The target is the chi subunit of DNA polymerase III from Gammaproteobacteria: MTHVNFYKLSGDFDAALVLACRLTEKAFQQGLQVLLYTPDEATSRQLDELLWSFKPSAFLPHAVEATPASDIAISHGDDPGEHHGILINLADEAPGWFSRFEKTIEIVYDEQQVIDSKRERFRFYKSRGYPLQYHDLSKPE

The starting design is a 66-residue minibinder: NLRKIIIKIKLKQFYLFKKDSLNKLKKLKEQLAKDPNDKKVKKEIEKTEFALSQIRERIAKLKAQQ

Here is the predicted structure of the unmutated complex.
Amino acid sequence: MTHVNFYKLSGDFDAALVLACRLTEKAFQQGLQVLLYTPDEATSRQLDELLWSFKPSAFLPHAVEATPASDIAISHGDDPGEHHGILINLADEAPGWFSRFEKTIEIVYDEQQVIDSKRERFRFYKSRGYPLQYHDLSKPE
Amino acid sequence: NLRKIIIKIKLKQFYLFKKDSLNKLKKLKEQLAKDPNDKKVKKEIEKTEFALSQIRERIAKLKAQQ
């Protein structure tokens, strides 16, 4: 059963992509696999570029598809491959196979439609008995 | 111009990544020679070779933009 973590931030979708890169770096440094799920090829290309550039000292080798040769993968398709570690959902809806991952991450960026949609996703996860955590990053640490 | 400067900076970054990955691969191959059945080392070699293929692709793309 996946553990669901919600992250709230005060920025836009571009800020959500940067957060996804930072979460990926943290997980990778811990030896964990990460699949970043995107809504389309254009977003996958944007994230591909961002993973190489978001932090000059970060070295985060990744594939633009799920492959066993890479601990980090970006996908906008229906096939998670052999990834089952951390799923970061950057699409409007989590993929149907989200529950096979050890952890599912949802990001709530500061747009009313996203806030409303993720509130419904939170209720869904809660009603199905998934373990839930909520992290408010809209406040400096 | 600014575009050429940015491309040069990115190339330098990827050449440093390449150097570090090649050094890591050399050390891993030396470790494998000492224990040829070490599955962890074999997996790390596979990941490092994939990372190198990614770095080479990025370098080629950046050179084509110059």
């Amino acid at each position: 059963m996946t553990h669901v973590n919600f992250y709230k931030l005060s920025g836009d979708f571009d800020a959500a992509l940067v957060l996804a890169c930072r979460l990926t770096e943290k997980a990778f440094q811990q030896g964990l696999q990460v699949l970043l799920y995107t809504p389309d090829e254009a977003t996958s290309r944007q994230l591909d570029e961002l993973l190489w550039s978001f932090k000059p000292s970060a070295f985060l080798p990744h594939a633009v598809e799920a492959t066993p040769a890479s601990d980090i993968a970006i996908s906008h398709g229906d096939d998670p491959g052999e990834h089952h570690g951390i799923l970061i959902n950057l699409a409007d809806e989590a993929p149907g196979w989200f529950s096979r991952f050890e952890k599912t991450i949802e990001i709530v960026y500061d747009e009313q439609q996203v806030i409303d949609s993720k509130r419904e996703r939170f209720r869904f996860y809660k009603s199905r008995g998934y373990p839930l955590q909520y992290h408010d990053l809209s406040k400096p640490e | 111009n600014l575009r050429k400067i940015i491309i040069k900076i990115k190339l330098k970054q990827f050449y440093l990544f390449k150097k570090d990955s090649l050094n890591k691969l050399k050390k891993l191959k030396e470790q494998l020679a000492k224990d040829p059945n070490d599955k962890k080392v074999k997996k790390e070699i596979e990941k490092t070779e994939f990372a190198l293929s990614q770095i080479r692709e990025r370098i080629a793309k950046l050179k084509a933009q110059q």

The site on the target combines a helical stretch bearing Glu49, Trp52 and Ser53 with loop residues running from Pro56 to Asp71. The binder faces it with its first and second helices. All structures and outcomes here are computed predictions, and no affinity has been measured. Each trial makes a substitution in the incumbent, the best design so far, and is judged against it.

What does Gln13→Phe do in the binder's first helix?

Result: It is predicted to improve binding greatly and becomes the incumbent. Glutamine hydrogen-bonds to the backbone of target Pro56, whereas phenylalanine rests against both Pro56 and Ser57. Binder Phe17 also gains contact with Ser57, and binder Gln54 a hydrogen bond to the backbone of target His62. Covering this loop with a ring seems worth more than the original polar link.

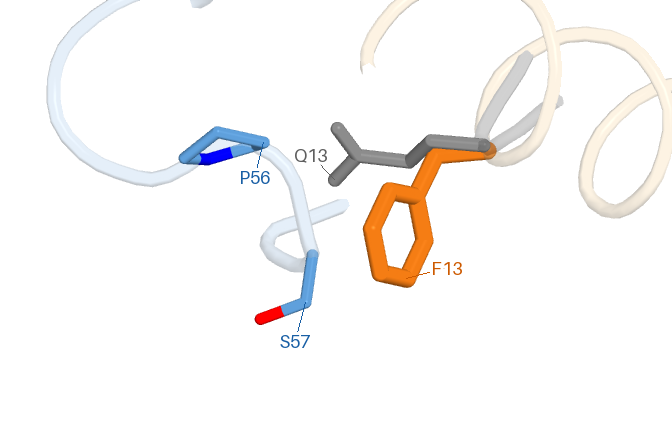
Gln13→Phe by target Pro56 and Ser57, with the old binder laid onto the new pose, the old side chain gray, the new orange and target residues blue. The close-ups each come from a single predicted structure, whose polar contacts are dashed; the text follows the consensus of the predictions, so the two can differ.

How does Glu46→Leu fare in the second helix?

Result: Predicted binding is about the same, so Glu46 stays. The glutamate has no steady partner in this incumbent, while leucine reaches target Ala69. That added nonpolar contact apparently counts for little.

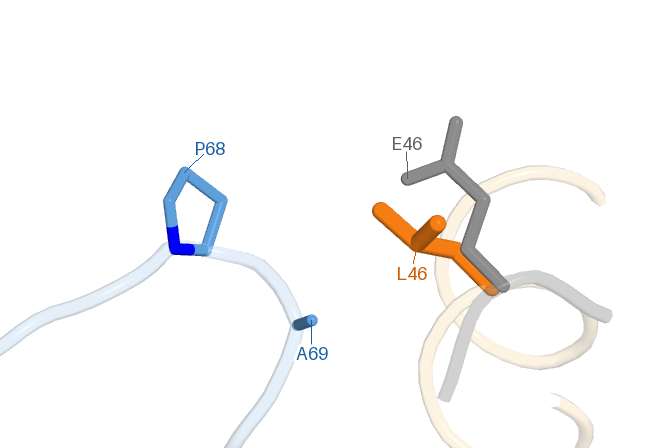
Glu46→Leu near target Pro68 and Ala69.

What about Ala51→Phe, further along that helix?

Result: The variant is far less likely to bind, by the model, and is dropped. Alanine's methyl group sits against target Pro61. With phenylalanine, the binder cannot be placed reliably on the target, which suggests that the ring has no room where the surfaces meet so closely.

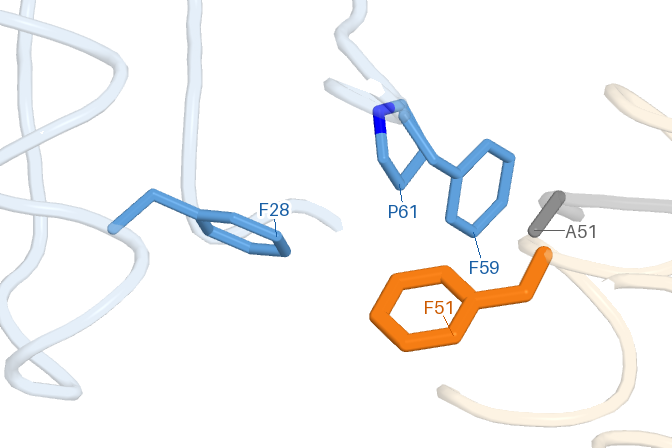
Ala51→Phe near target Phe28, Phe59 and Pro61.

What happens with Phe50→Asn next door?

Result: This substitution is predicted to impair binding, and Phe50 remains. The ring spans target Ala63, Ala69 and Ser70. Asparagine instead meets Pro68 and hydrogen-bonds to the backbone of Ala69, probably too little to replace broad coverage of the loop.

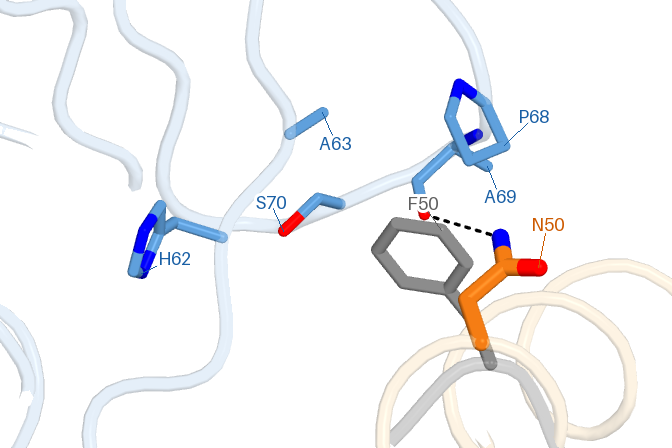
Phe50→Asn among target His62, Ala63, Pro68, Ala69 and Ser70.

Back in the first helix, what comes of Phe13→Leu?

Result: By the model, the design is less likely to bind, so phenylalanine is retained. Leucine keeps the contact with target Pro56 but misses Ser57. Binder Phe17 loses Ser57 and Ala58 as well, although binder Ala51 picks up target Phe59. Being hydrophobic seems insufficient here, and the ring's flat face may help seat the neighboring residues.

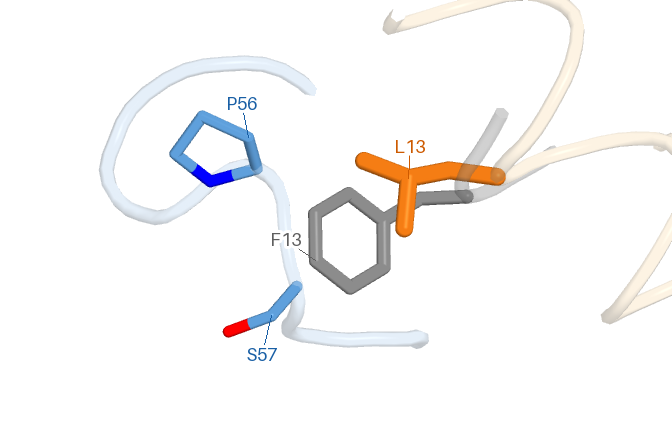
Phe13→Leu beside target Pro56 and Ser57.

How does the model respond to Phe17→Tyr, a turn further on?

Result: It predicts greatly impaired binding, and the incumbent stands. Phenylalanine nestles against target Ser57, Ala58 and Phe59. Tyrosine still meets Phe59, but trades the other packing for a hydrogen bond to the Ser57 backbone. Its hydroxyl may crowd a snug spot, or cost more to strip of water than the bond repays.

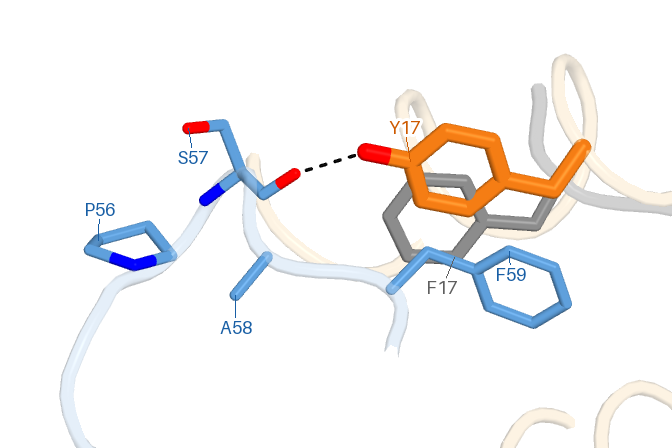
Phe17→Tyr alongside target Pro56, Ser57, Ala58 and Phe59.

What follows from Ser21→Ala in the same helix?

Result: Binding is predicted to be impaired, so Ser21 is kept. Serine only grazes target Phe59, and alanine has no lasting contact, while binder Ala51 gains one with Phe59. These small shifts do not explain the outcome.

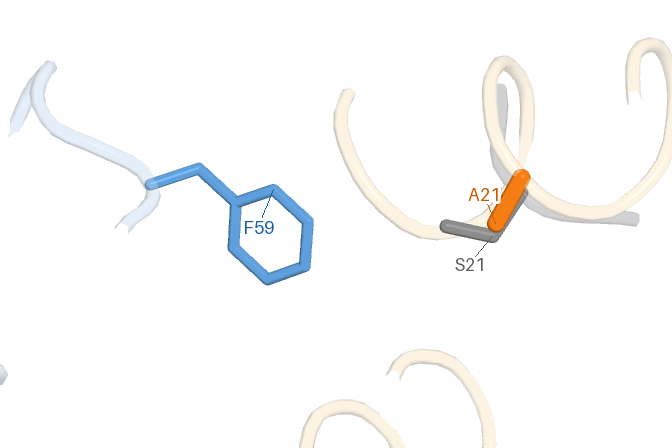
Ser21→Ala near target Phe59.

What is the effect of Phe14→Val, also in the first helix?

Result: The design is more likely to bind, by the model, and takes over as incumbent. Phenylalanine leans on target Trp52, whereas valine has no steady partner. Binder Gln54 also loses its contact with Trp52 and its hydrogen bond to the His62 backbone. These losses do not account for the gain, though they suggest that the contacts are dispensable.

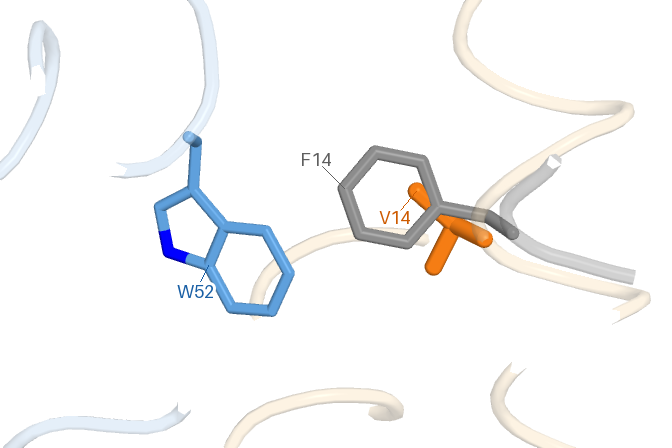
Phe14→Val near target Trp52.

And Lys10→Gln, a turn earlier?

Result: This is predicted to improve binding, and it joins Phe13 and Val14 in the incumbent. Lysine merely brushes target Ser53, while glutamine settles against Pro56. A shorter, uncharged side chain may lie more comfortably beside the proline ring.

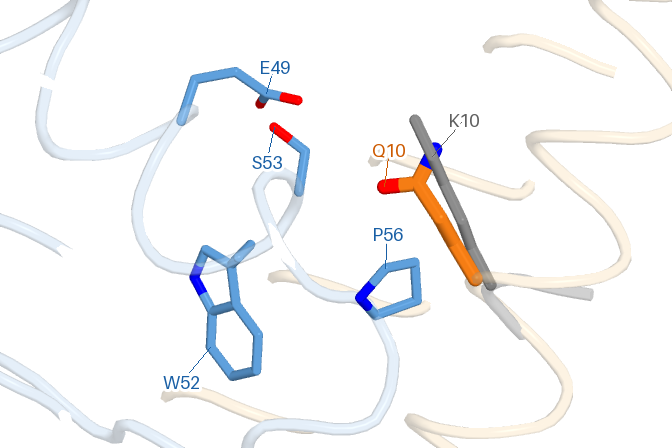
Lys10→Gln with target Glu49, Trp52, Ser53 and Pro56.

Where does Phe13→Pro leave the design?

Result: It is far less likely to bind, by the model, and Phe13 stays. Proline touches target Ser57 but gives up Pro56. Binder Glu46, which meets target Ala69 in the current incumbent, loses that contact. Proline likely covers too little of the loop, and its lack of a backbone NH may also disturb the helix.

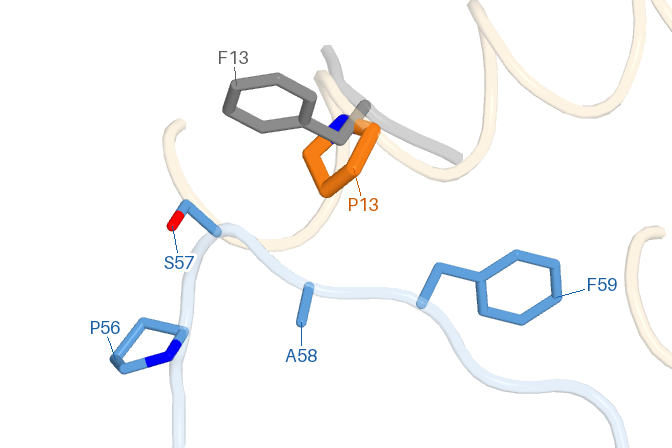
Phe13→Pro by target Pro56, Ser57, Ala58 and Phe59, with the old binder laid onto the new pose.

What does Glu46→Ala do in the second helix?

Result: Predicted binding is essentially unchanged, and the incumbent stays. Glutamate's contact with target Ala69 fades to a faint touch, and binder Lys43 loses its hydrogen bond to the backbone of target Pro68. Neither interaction appears to bear much weight.

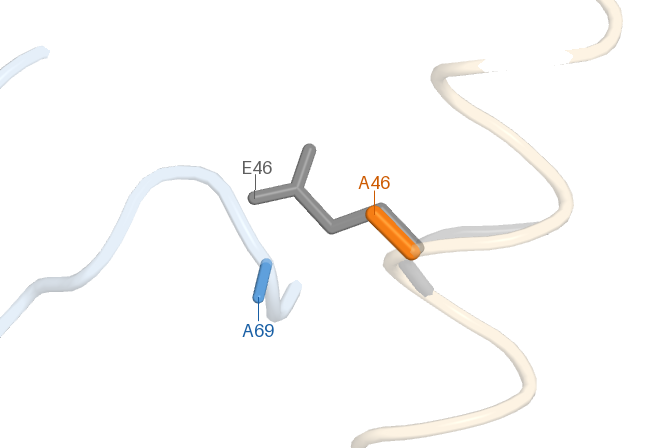
Glu46→Ala beside target Ala69.

How does Arg58→Trp fare toward the end of that helix?

Result: The model predicts greatly impaired binding, so Arg58 remains. Arginine forms a salt bridge with target Glu49 and lies along Trp52. Tryptophan touches both but cannot pair with the negative charge. Binder Lys61 also loses its salt bridge to Glu49, and binder Phe50 its contact with target His62. The lost charge pairing is a plausible cause, perhaps compounded by the ring's bulk.

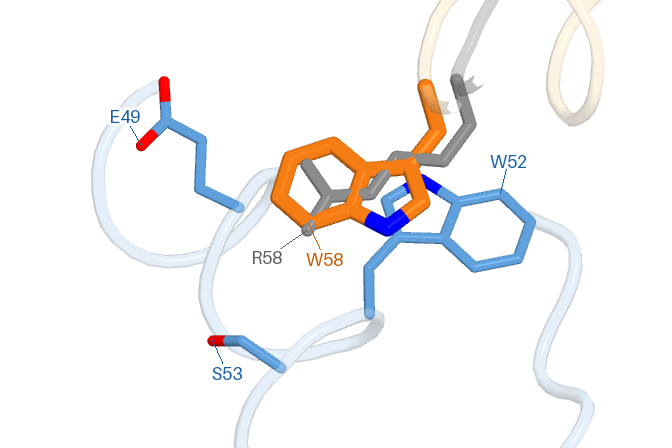
Arg58→Trp by target Glu49, Trp52 and Ser53.

What about Ile55→Lys, a turn back?

Result: By the model, this variant is far less likely to bind, and it is set aside. Isoleucine presses against target Phe59, whereas lysine leaves the complex without a dependable predicted arrangement. A long, charged side chain probably suits this close hydrophobic contact poorly.

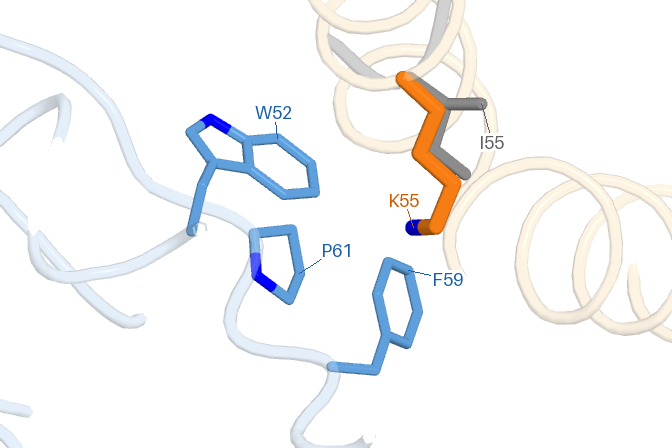
Ile55→Lys near target Trp52, Phe59 and Pro61, with the variant laid onto the earlier design's pose.

What comes of Ile9→Pro in the first helix?

Result: It is predicted to impair binding and is not carried forward. Both side chains only skim target Pro56, and binder Gln10 gains contact with target Ser53. The contacts offer no clear explanation, but proline may distort the helix that presents Gln10 and Phe13.

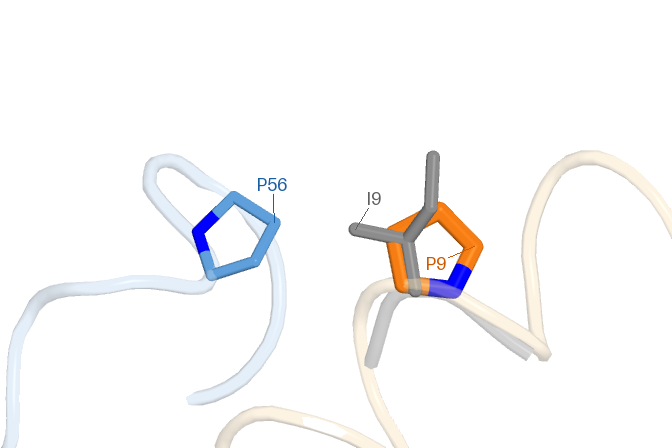
Ile9→Pro near target Pro56.

How does Ile55→Tyr work out in the second helix?

Result: Binding is predicted to be greatly impaired, and Ile55 is kept. In place of isoleucine's fit against target Phe59, the model finds no trustworthy placement for the binder. Tyrosine, like lysine, is longer than isoleucine and has a polar tip, so the position seems to need something compact and nonpolar.

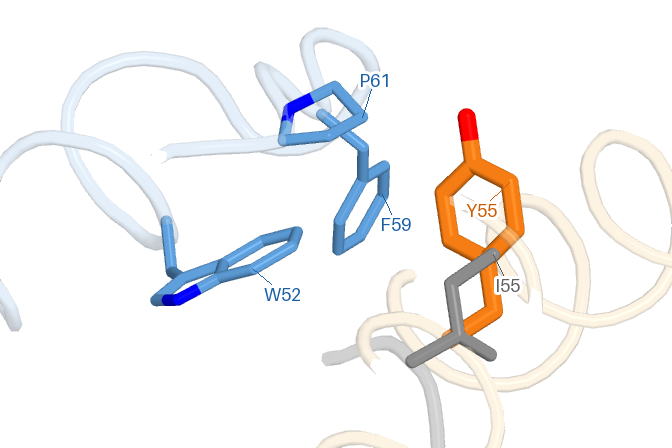
Ile55→Tyr near target Trp52, Phe59 and Pro61.

What happens with Glu46→Ile in that helix?

Result: The design is about as likely to bind as before, by the model, and Glu46 stays. Isoleucine preserves the contact with target Ala69, while binder Lys43 loses its hydrogen bond to the Pro68 backbone. Together with leucine and alanine, this points to a tolerant position.

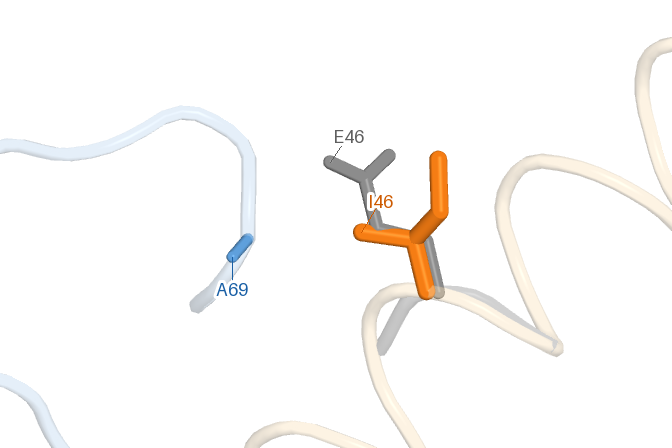
Glu46→Ile beside target Ala69.

The best design overall carries Lys10→Gln/Gln13→Phe/Phe14→Val. It is far more likely to bind than the start, by the model, and its interface is predicted with confidence.

Its sequence is: NLRKIIIKIQLKFVYLFKKDSLNKLKKLKEQLAKDPNDKKVKKEIEKTEFALSQIRERIAKLKAQQ

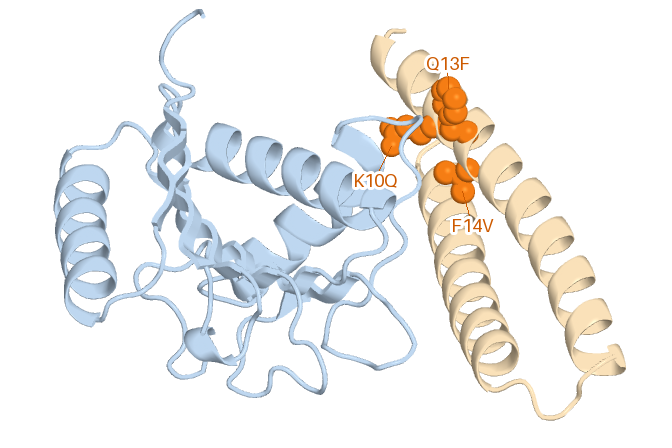
The whole final complex, with the target pale blue, the binder pale orange and side chains that differ from the start as orange spheres.

What does this target want from a binder?

The predictions favor hydrophobic side chains fitted closely to its loops. On the first helix, that means phenylalanine at binder positions 13 and 17 to cover target Pro56 through Phe59, supported by glutamine at 10. They also prefer valine to phenylalanine at 14 and serine to alanine at 21, for reasons the contacts leave open.

On the second helix, they favor a small residue at 51 against target Pro61, a compact nonpolar one at 55 against Phe59, and a broad ring at 50 across His62, Ala63, Ala69 and Ser70. Positive charge suits the target's acidic residues: binder Arg58 and Lys61 pair with Glu49, and Lys47 with Asp71, though only Arg58 is tested. Position 46 accepts every replacement tried, without benefit.

The predictions argue against bulk at 51, long or polar side chains at 55, tryptophan at 58, proline at 9 or 13, and trading ring packing at 17 or 50 for a hydrogen bond.